# Stepwise mutation of a minibinder against a Bacillales heme oxygenase

The target was heme oxygenase from Bacillales, possibly a single domain of it.

Target sequence: MIVITNTIRVKKGAGESLAERFNRPGEVEKSQGFLALNLLQTRDTEEYDEFVVWTMWTSKEAHDEWTRGETFRKSHSGPRPDFILSSKITYYDVVGQRNPVSSPLEVN

Starting binder sequence: SNLTKEERLAELRRMERELRQRAEELEEQKDEEEAQIFAQMEAIMARDGGKSKESKDELADLLLEWAIMQIPYSPRFKAIDDMLREVARRMAQQ

Computed backbone of the complex, before any changes:
Amino acid sequence: MIVITNTIRVKKGAGESLAERFNRPGEVEKSQGFLALNLLQTRDTEEYDEFVVWTMWTSKEAHDEWTRGETFRKSHSGPRPDFILSSKITYYDVVGQRNPVSSPLEVN
Amino acid sequence: SNLTKEERLAELRRMERELRQRAEELEEQKDEEEAQIFAQMEAIMARDGGKSKESKDELADLLLEWAIMQIPYSPRFKAIDDMLREVARRMAQQ
Repeated sequence: MIVITNTIRVKKGAGESLAERFNRPGEVEKSQGFLALNLLQTRDTEEYDEFVVWTMWTSKEAHDEWTRGETFRKSHSGPRPDFILSSKITYYDVVGQRNPVSSPLEVN
Repeated sequence: SNLTKEERLAELRRMERELRQRAEELEEQKDEEEAQIFAQMEAIMARDGGKSKESKDELADLLLEWAIMQIPYSPRFKAIDDMLREVARRMAQQ
């Protein structure tokens, strides 16, 4: 299992409706290997709003540190709106997990 | 197979070129999707500066779409990068 996050920073107040709008169903939930999607907001940021789009997948290719391997891109998608300050994608290997009462039951 | 060292290296170089071409095509696809989302955001900003409740809701929907759409591309780029690493490793072993 892997976790992939997109940490975005926006101008203070630009994310006002994000939490409310998040509850609508989307297309990513239908993707092969999808397990979960959470939207997190970082507490106590003063100069911007920061949100983490947190996703979990059945994919196992994430034992490598991928954040350095991308330099072959030269294209841009066009001008980014000024209220979007940054976006950073991070990979995590799920190296441990605990579940609520539905964890595997032990029998003697 | 009975391939010579030179033939194995040529095959590995061909694989490398094909993987890099796939990465470029994938990046163009991602950039195109992003540009469409950004254009919609800019249209809302030009309409009323994103100030009405309607505009804030529309921008939130687009921001979520943008942030989410990038994630499925990351595993695809990573898979290509891992294959390029393997090709490079095999070339060094020849």

All structures and binding effects described here were computed, and none was measured.

## Step 1: E42S and F77L

With E42S and F77L, the binder's predicted binding was essentially unchanged, and the starting design remained the current lead. E42, in binder helix 1, had rested against target P81, whereas serine only grazed the target's P79 and P81. Neither residue at position 77, in helix 2, made lasting contact.

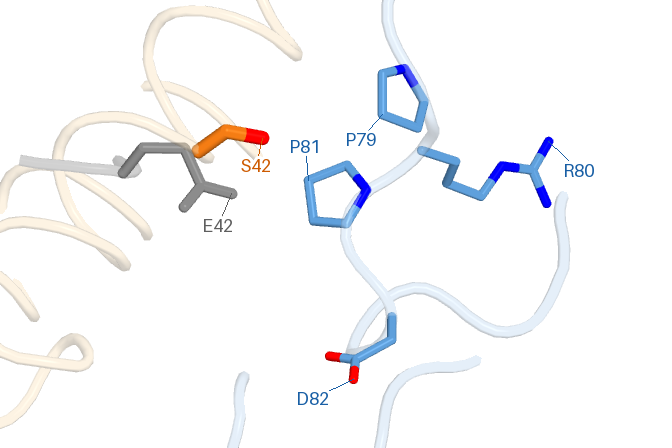
E42S beside target P79–D82, with the old side chain gray, the new one orange and target residues blue. Here and below, any dashes link polar atoms that lie close in one sampled model; a bond that most other predictions lack is treated as absent in the text.

## Step 2: W66S and D81Y

W66S with D81Y came out far behind in the prediction and was discarded. Binder W66, in helix 2, had covered target I8, I84 and S87, while D81 had no consistent partner. The mutant could not be placed reliably, plausibly because serine left that largely hydrophobic patch uncovered.

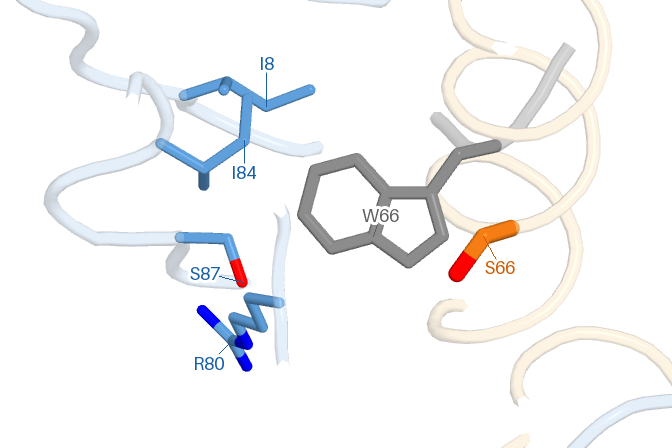
W66S with target I8, R80, I84 and S87.

## Step 3: W66R and A67T

W66R and A67T gave a predicted loss and were not kept. Arginine hydrogen-bonded to target S87, but gave up the tryptophan's nonpolar contacts and brought positive charge near target R80, a likely penalty. Threonine kept the alanine's backbone hydrogen bond to target N6 and exchanged target I8 for V53 as the binder shifted.

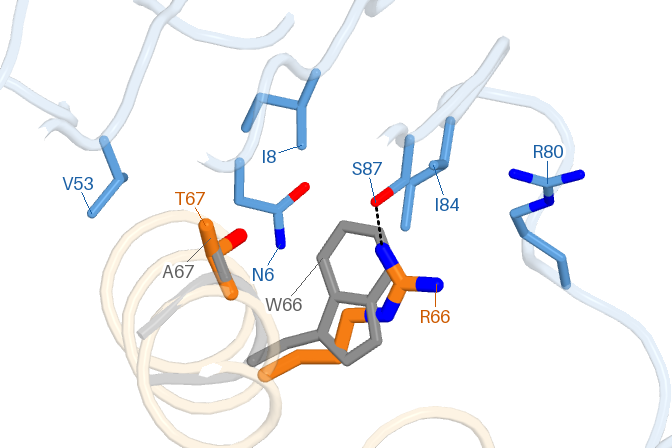
W66R and A67T among target N6, I8, V53, R80, I84 and S87.

## Step 4: K56D and Q70N

The helix 2 pair K56D and Q70N ranked lower and was dropped. Lysine had formed a salt bridge with target E16. Aspartate put a like charge there instead, which its hydrogen bond to target S17 may not have offset. Asparagine leaned on target I89, which glutamine had only brushed.

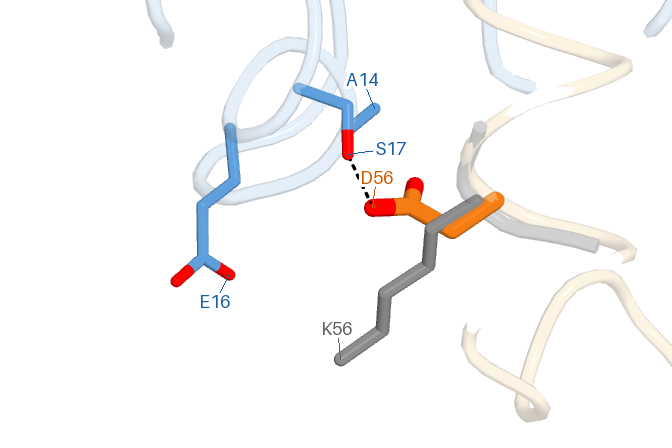
K56D near target A14, E16 and S17.

## Step 5: E42R and K78H

E42R with K78H ranked level with the current lead, which was retained. Arginine moved from the glutamate's partner, target P81, to target P79, hydrogen-bonding to its backbone. Histidine, in helix 2, traded the lysine's contact with target Y91 for one with target D64.

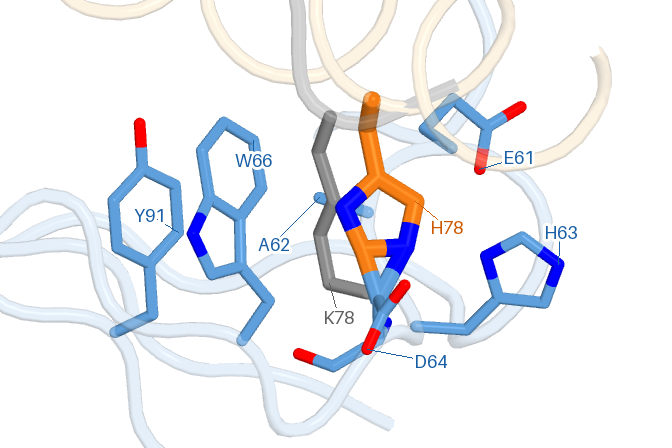
K78H with target E61–D64, W66 and Y91.

## Step 6: M41F and K56R

Predicted binding was weaker with M41F and K56R, so neither was adopted. Phenylalanine met the same target residues as methionine (P81, F83 and I84), and arginine preserved the salt bridge to target E16. However, the binder moved, and its A35, E42 and M45 lost contacts, perhaps because the rigid ring displaced helix 1.

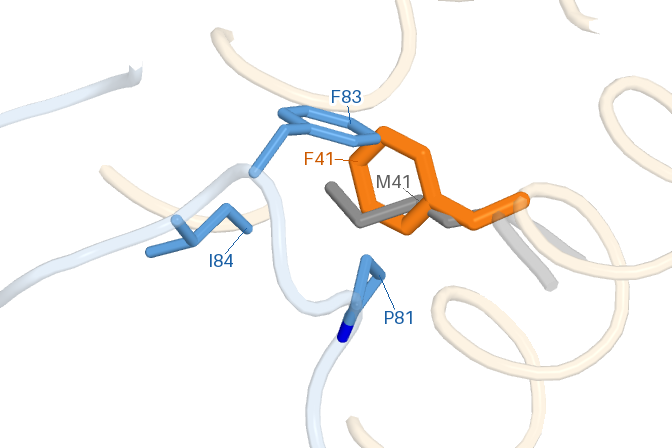
M41F against target P81, F83 and I84.

## Step 7: E42Q and S74F

E42Q and S74F came out ahead in the prediction, and this design became the current lead. Glutamine lay against target P81 as glutamate had. Phenylalanine, in helix 2, kept the serine's contacts with target I89 and Y91 but lost the backbone hydrogen bond to Y91. Its larger nonpolar surface may have suited those residues, although the contacts did not clearly explain the gain.

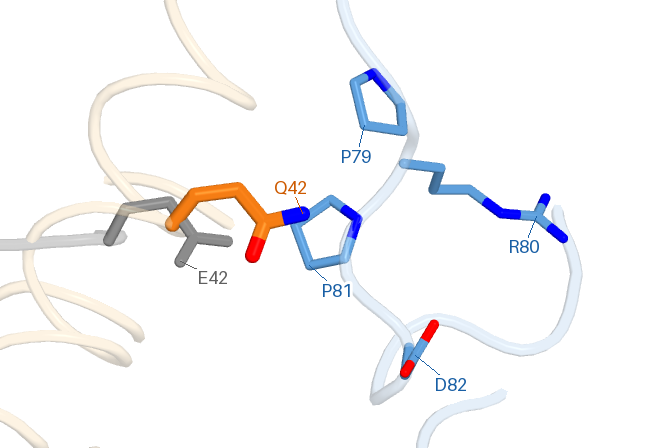
E42Q beside target P79–D82.

## Step 8: A67E and I71V

A67E plus I71V was expected to hurt binding and was set aside. Glutamate added a hydrogen bond to the backbone of target V53, but placed a charge beside nonpolar target I8 and V53. In the shifted complex, valine kept the isoleucine's contact with target I4 while exchanging N6 and V53 for T55 and W57. Either mutation could have disturbed the fit of helix 2 against these strands.

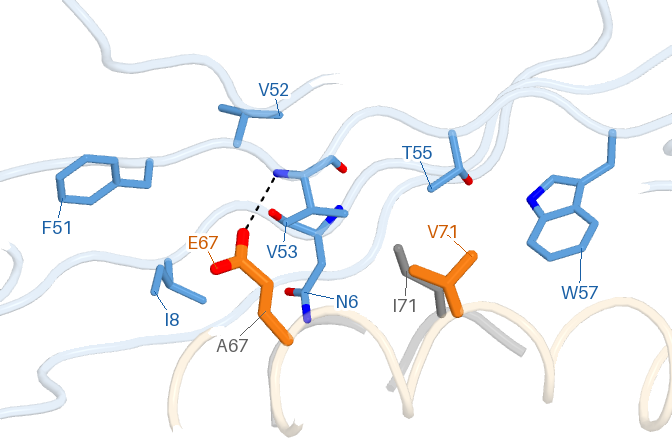
I71V and A67E with target N6, I8, F51–V53, T55 and W57.

## Step 9: Q36T and L59F

Q36T and L59F fell behind in the prediction and went no further. Position 36, in helix 1, only skimmed the target loop around K74 in either form. Phenylalanine, in helix 2, met target F83 as leucine had. Binder Q42 and P75 lost their contacts with target P81 and I4, but the cause was unclear.

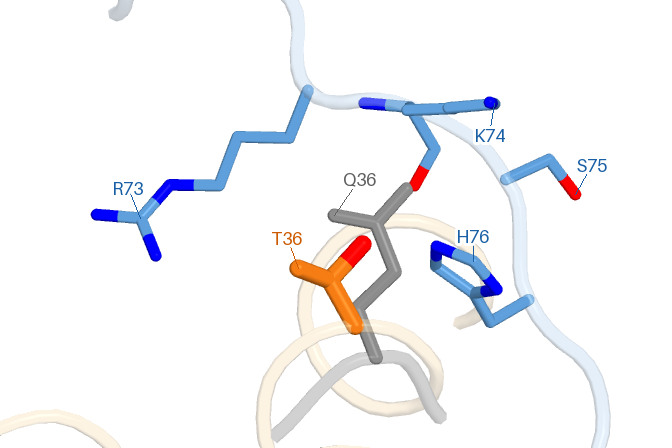
Q36T near target R73–H76.

## Step 10: A60Y and R76N

A predicted loss followed A60Y and R76N, leaving the current lead in place. Alanine had fitted against target S17, L18 and R21. Tyrosine reached the backbone of target G13 and A14 with hydrogen bonds, but the binder shifted and lost its salt bridges to target E16 and E20, suggesting crowding. Asparagine also gave up the arginine's contact with target T67.

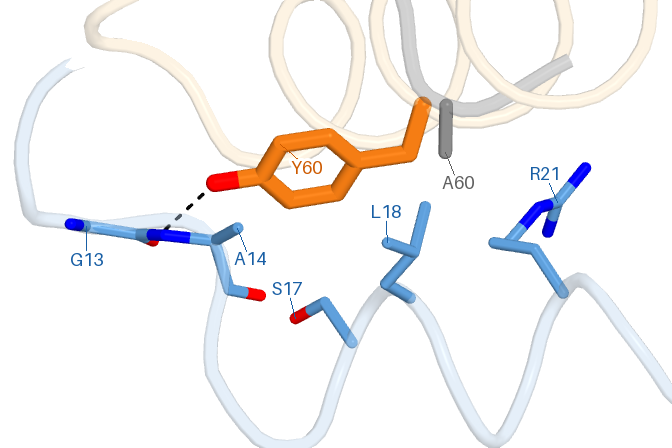
A60Y with target G13, A14, S17, L18 and R21.

## Step 11: E33A and Q42E

E33A and Q42E made no appreciable difference to predicted binding and were not carried forward. Position 33, in helix 1, stayed clear of the target, and the restored glutamate lay against target P81 like glutamine. This hinted that charge at position 42 mattered little.

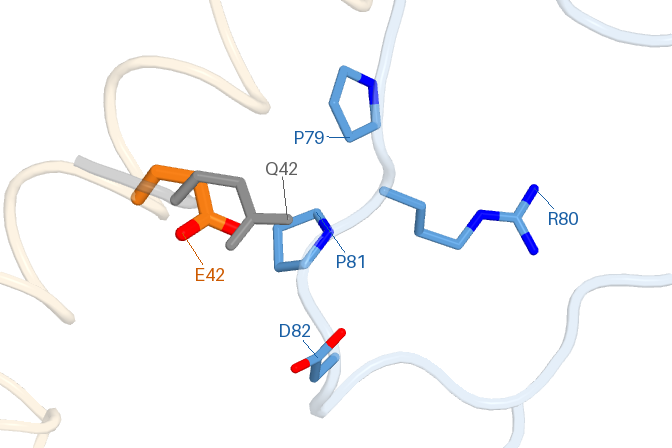
Q42E beside target P79–D82.

## Step 12: E28L and I71T

The design carrying E28L and I71T ranked lower and was dropped. Neither residue at position 28, in helix 1, engaged the target consistently. In a shifted complex, threonine touched target I4 and T55 but lost the isoleucine's contacts with N6 and V53. A smaller, more polar side chain probably filled this site less well.

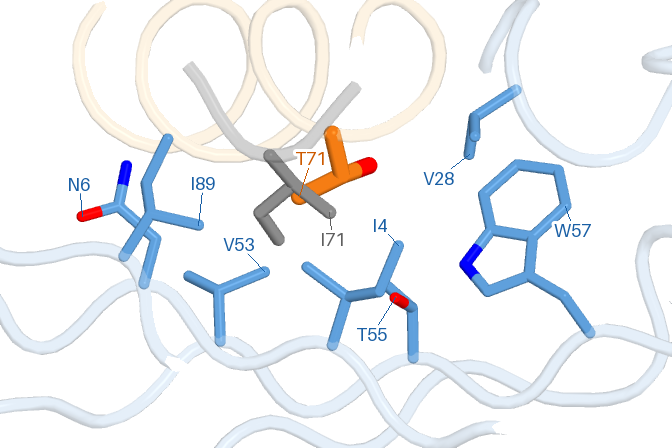
I71T among target I4, N6, V28, V53, T55, W57 and I89.

## Step 13: K56Y and I71H

K56Y with I71H produced a large predicted loss and was discarded. Tyrosine abandoned the salt bridge to target E16 for contacts with target G13 and A14. Histidine hydrogen-bonded to target T55, but set a polar ring against nonpolar target I4 and V53. The binder shifted and also lost its bonds to target S17 and E20, so both sites may have contributed.

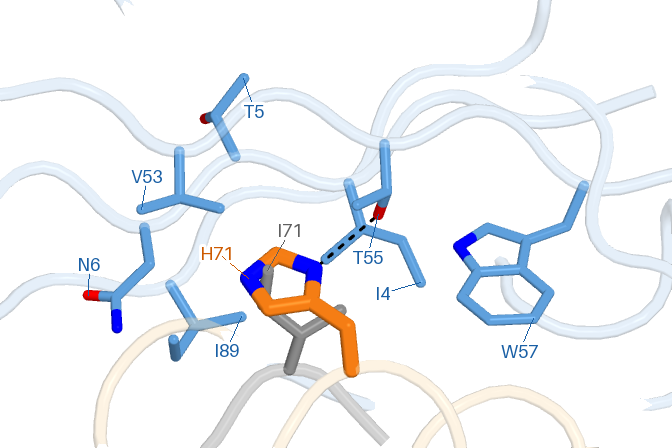
I71H among target I4–N6, V53, T55, W57 and I89.

## Step 14: F38N and D57E

F38N and D57E weakened predicted binding and were not kept. In helix 1, asparagine retained contact with target R80 but lost target P81, a natural partner for the aromatic ring. In helix 2, glutamate lost the aspartate's hydrogen bond to target S17 and remained near the like-charged target E20. One salt bridge formed (binder E34 to target R80) while another broke (binder K53 to target E20).

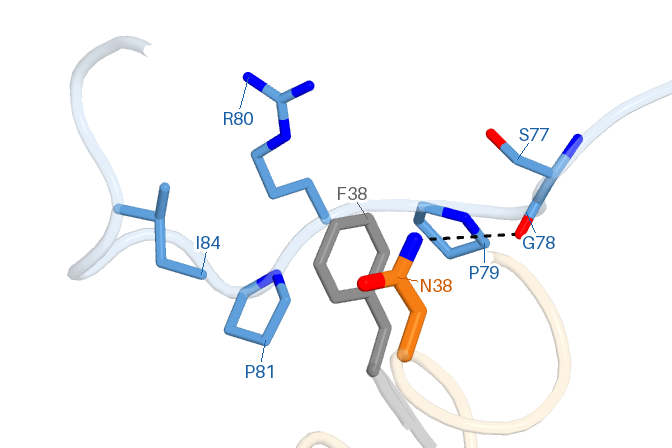
F38N along target S77–P81 and I84.

## Step 15: E32P and K53M

E32P and K53M came out behind in the prediction, and the current lead stood. Proline removed the glutamate's hydrogen bond to the backbone of target K74 and may have distorted helix 1. Methionine, in helix 2, could not replace the lysine's salt bridge to target E20, and the binder settled differently.

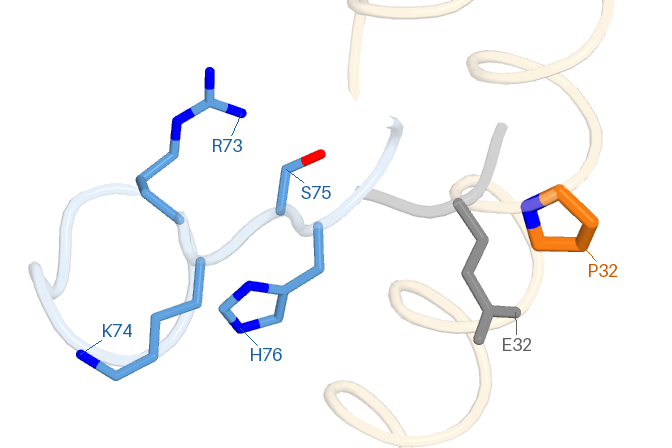
E32P near target R73–H76.

## Step 16: E33L and Q70N

E33L with Q70N was expected to hurt and was set aside. Position 33 again had no stable partner. In the current lead, binder Q70 hydrogen-bonded to target S87. Asparagine, perhaps too short to reach it, merely grazed target F72 in a shifted complex.

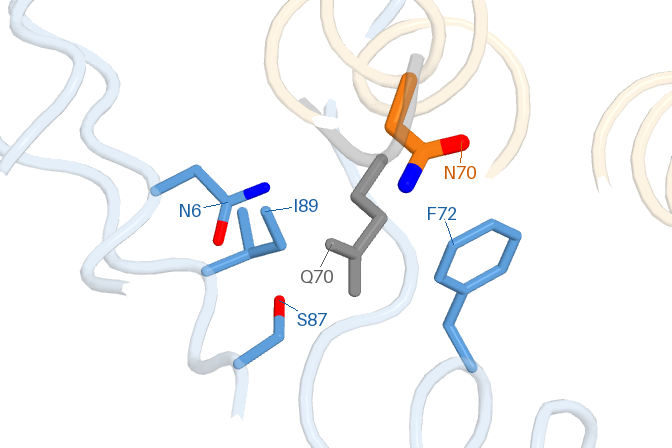
Q70N with target N6, F72, S87 and I89.

## Step 17: M41V and P72Q

M41V and P72Q left the ranking about the same and were not adopted. Valine kept the methionine's contacts with target P81 and F83 but lost I84. As the binder moved, glutamine in helix 2 exchanged the proline's partners, target W66 and T67, for target V28 and a hydrogen bond to target S31. These changes may have offset each other.

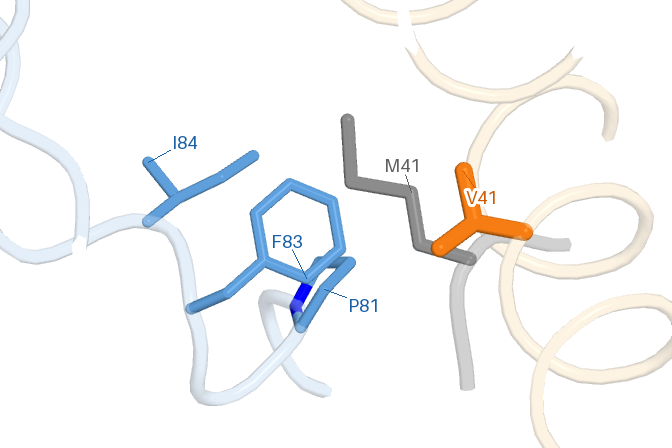
M41V against target P81, F83 and I84.

## Step 18: P72L and K78R

P72L and K78R gave a predicted gain, making this design the current lead. Leucine left the proline's partners and nestled against target V28 and W57, a nonpolar pairing that plausibly helped. Position 78 was peripheral as either lysine or arginine. The binder also shifted, losing several helix 2 contacts but gaining a salt bridge from its E27 to target R73.

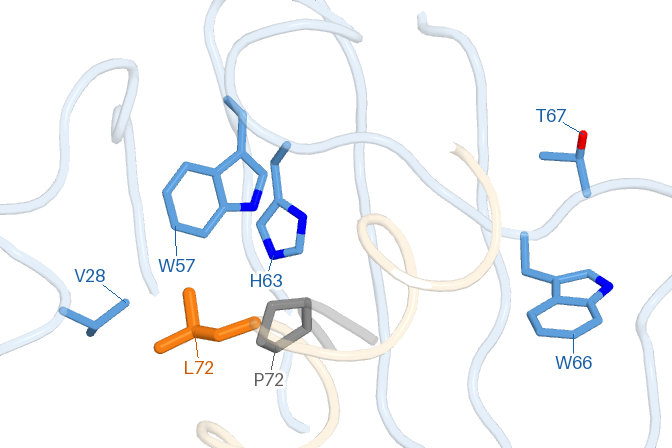
P72L with target V28, W57, H63, W66 and T67.

## Step 19: F74S and P75M

Predicted binding was stronger with F74S and P75M, and both were kept. Serine gave up the phenylalanine's contacts with target E65 and W66, retained target I89, and hydrogen-bonded to target Y91. Methionine extended the proline's contact with target I4 to W57 and added a backbone hydrogen bond to target Y91. Unlike proline, it has a backbone NH to donate, which may have helped anchor this segment.

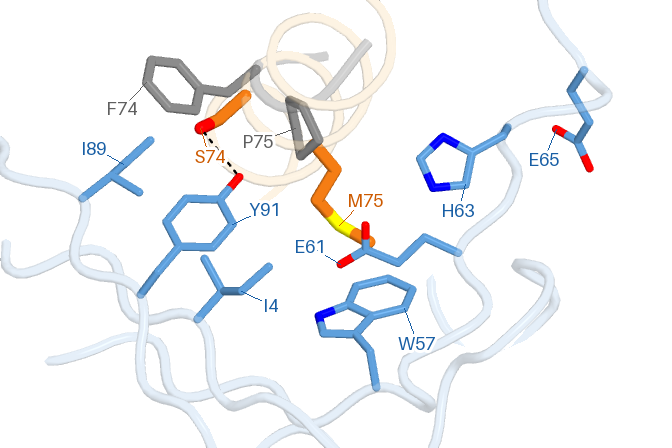
F74S and P75M with target I4, W57, E61, H63, E65, I89 and Y91.

## Final design

The design from step 19 was the best overall and ranked far above the start, with a confidently predicted interface. It carried E42Q, P72L, P75M and K78R, position 74 having returned to serine.

Final binder sequence: SNLTKEERLAELRRMERELRQRAEELEEQKDEEEAQIFAQMQAIMARDGGKSKESKDELADLLLEWAIMQILYSMRFRAIDDMLREVARRMAQQ

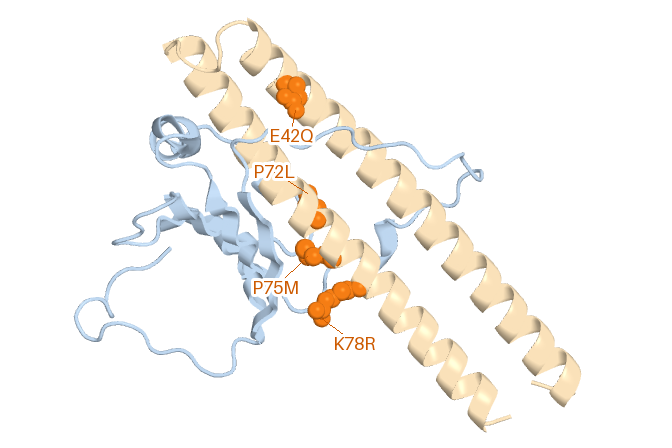
The final complex, with the target pale blue, the binder pale orange and side chains that differ from the start as orange spheres.

## What the predictions favored

Because mutations came in pairs, these preferences were inferred. The predictions favored nonpolar coverage of the target's strands by helix 2: binder W66 over target I8 and I84, binder I71 against target I4, and binder L72 and M75 beside target W57. Small alanines suited binder positions 60 and 67. In helix 1, binder F38 and M41 covered the loop around target P81, while position 42 tolerated several polar residues.

Favored polar contacts joined binder K53 and K56 to target E20 and E16, and binder D57, Q70 and S74 to target S17, S87 and Y91, respectively. Binder D61 paired with target R21 and R24 but was never varied.

The predictions argued against replacing binder W66 or I71 with smaller or polar residues, enlarging positions 60 and 67, shortening Q70, or changing either lysine. A new hydrogen bond seldom appeared to make up for lost nonpolar contact or a broken salt bridge.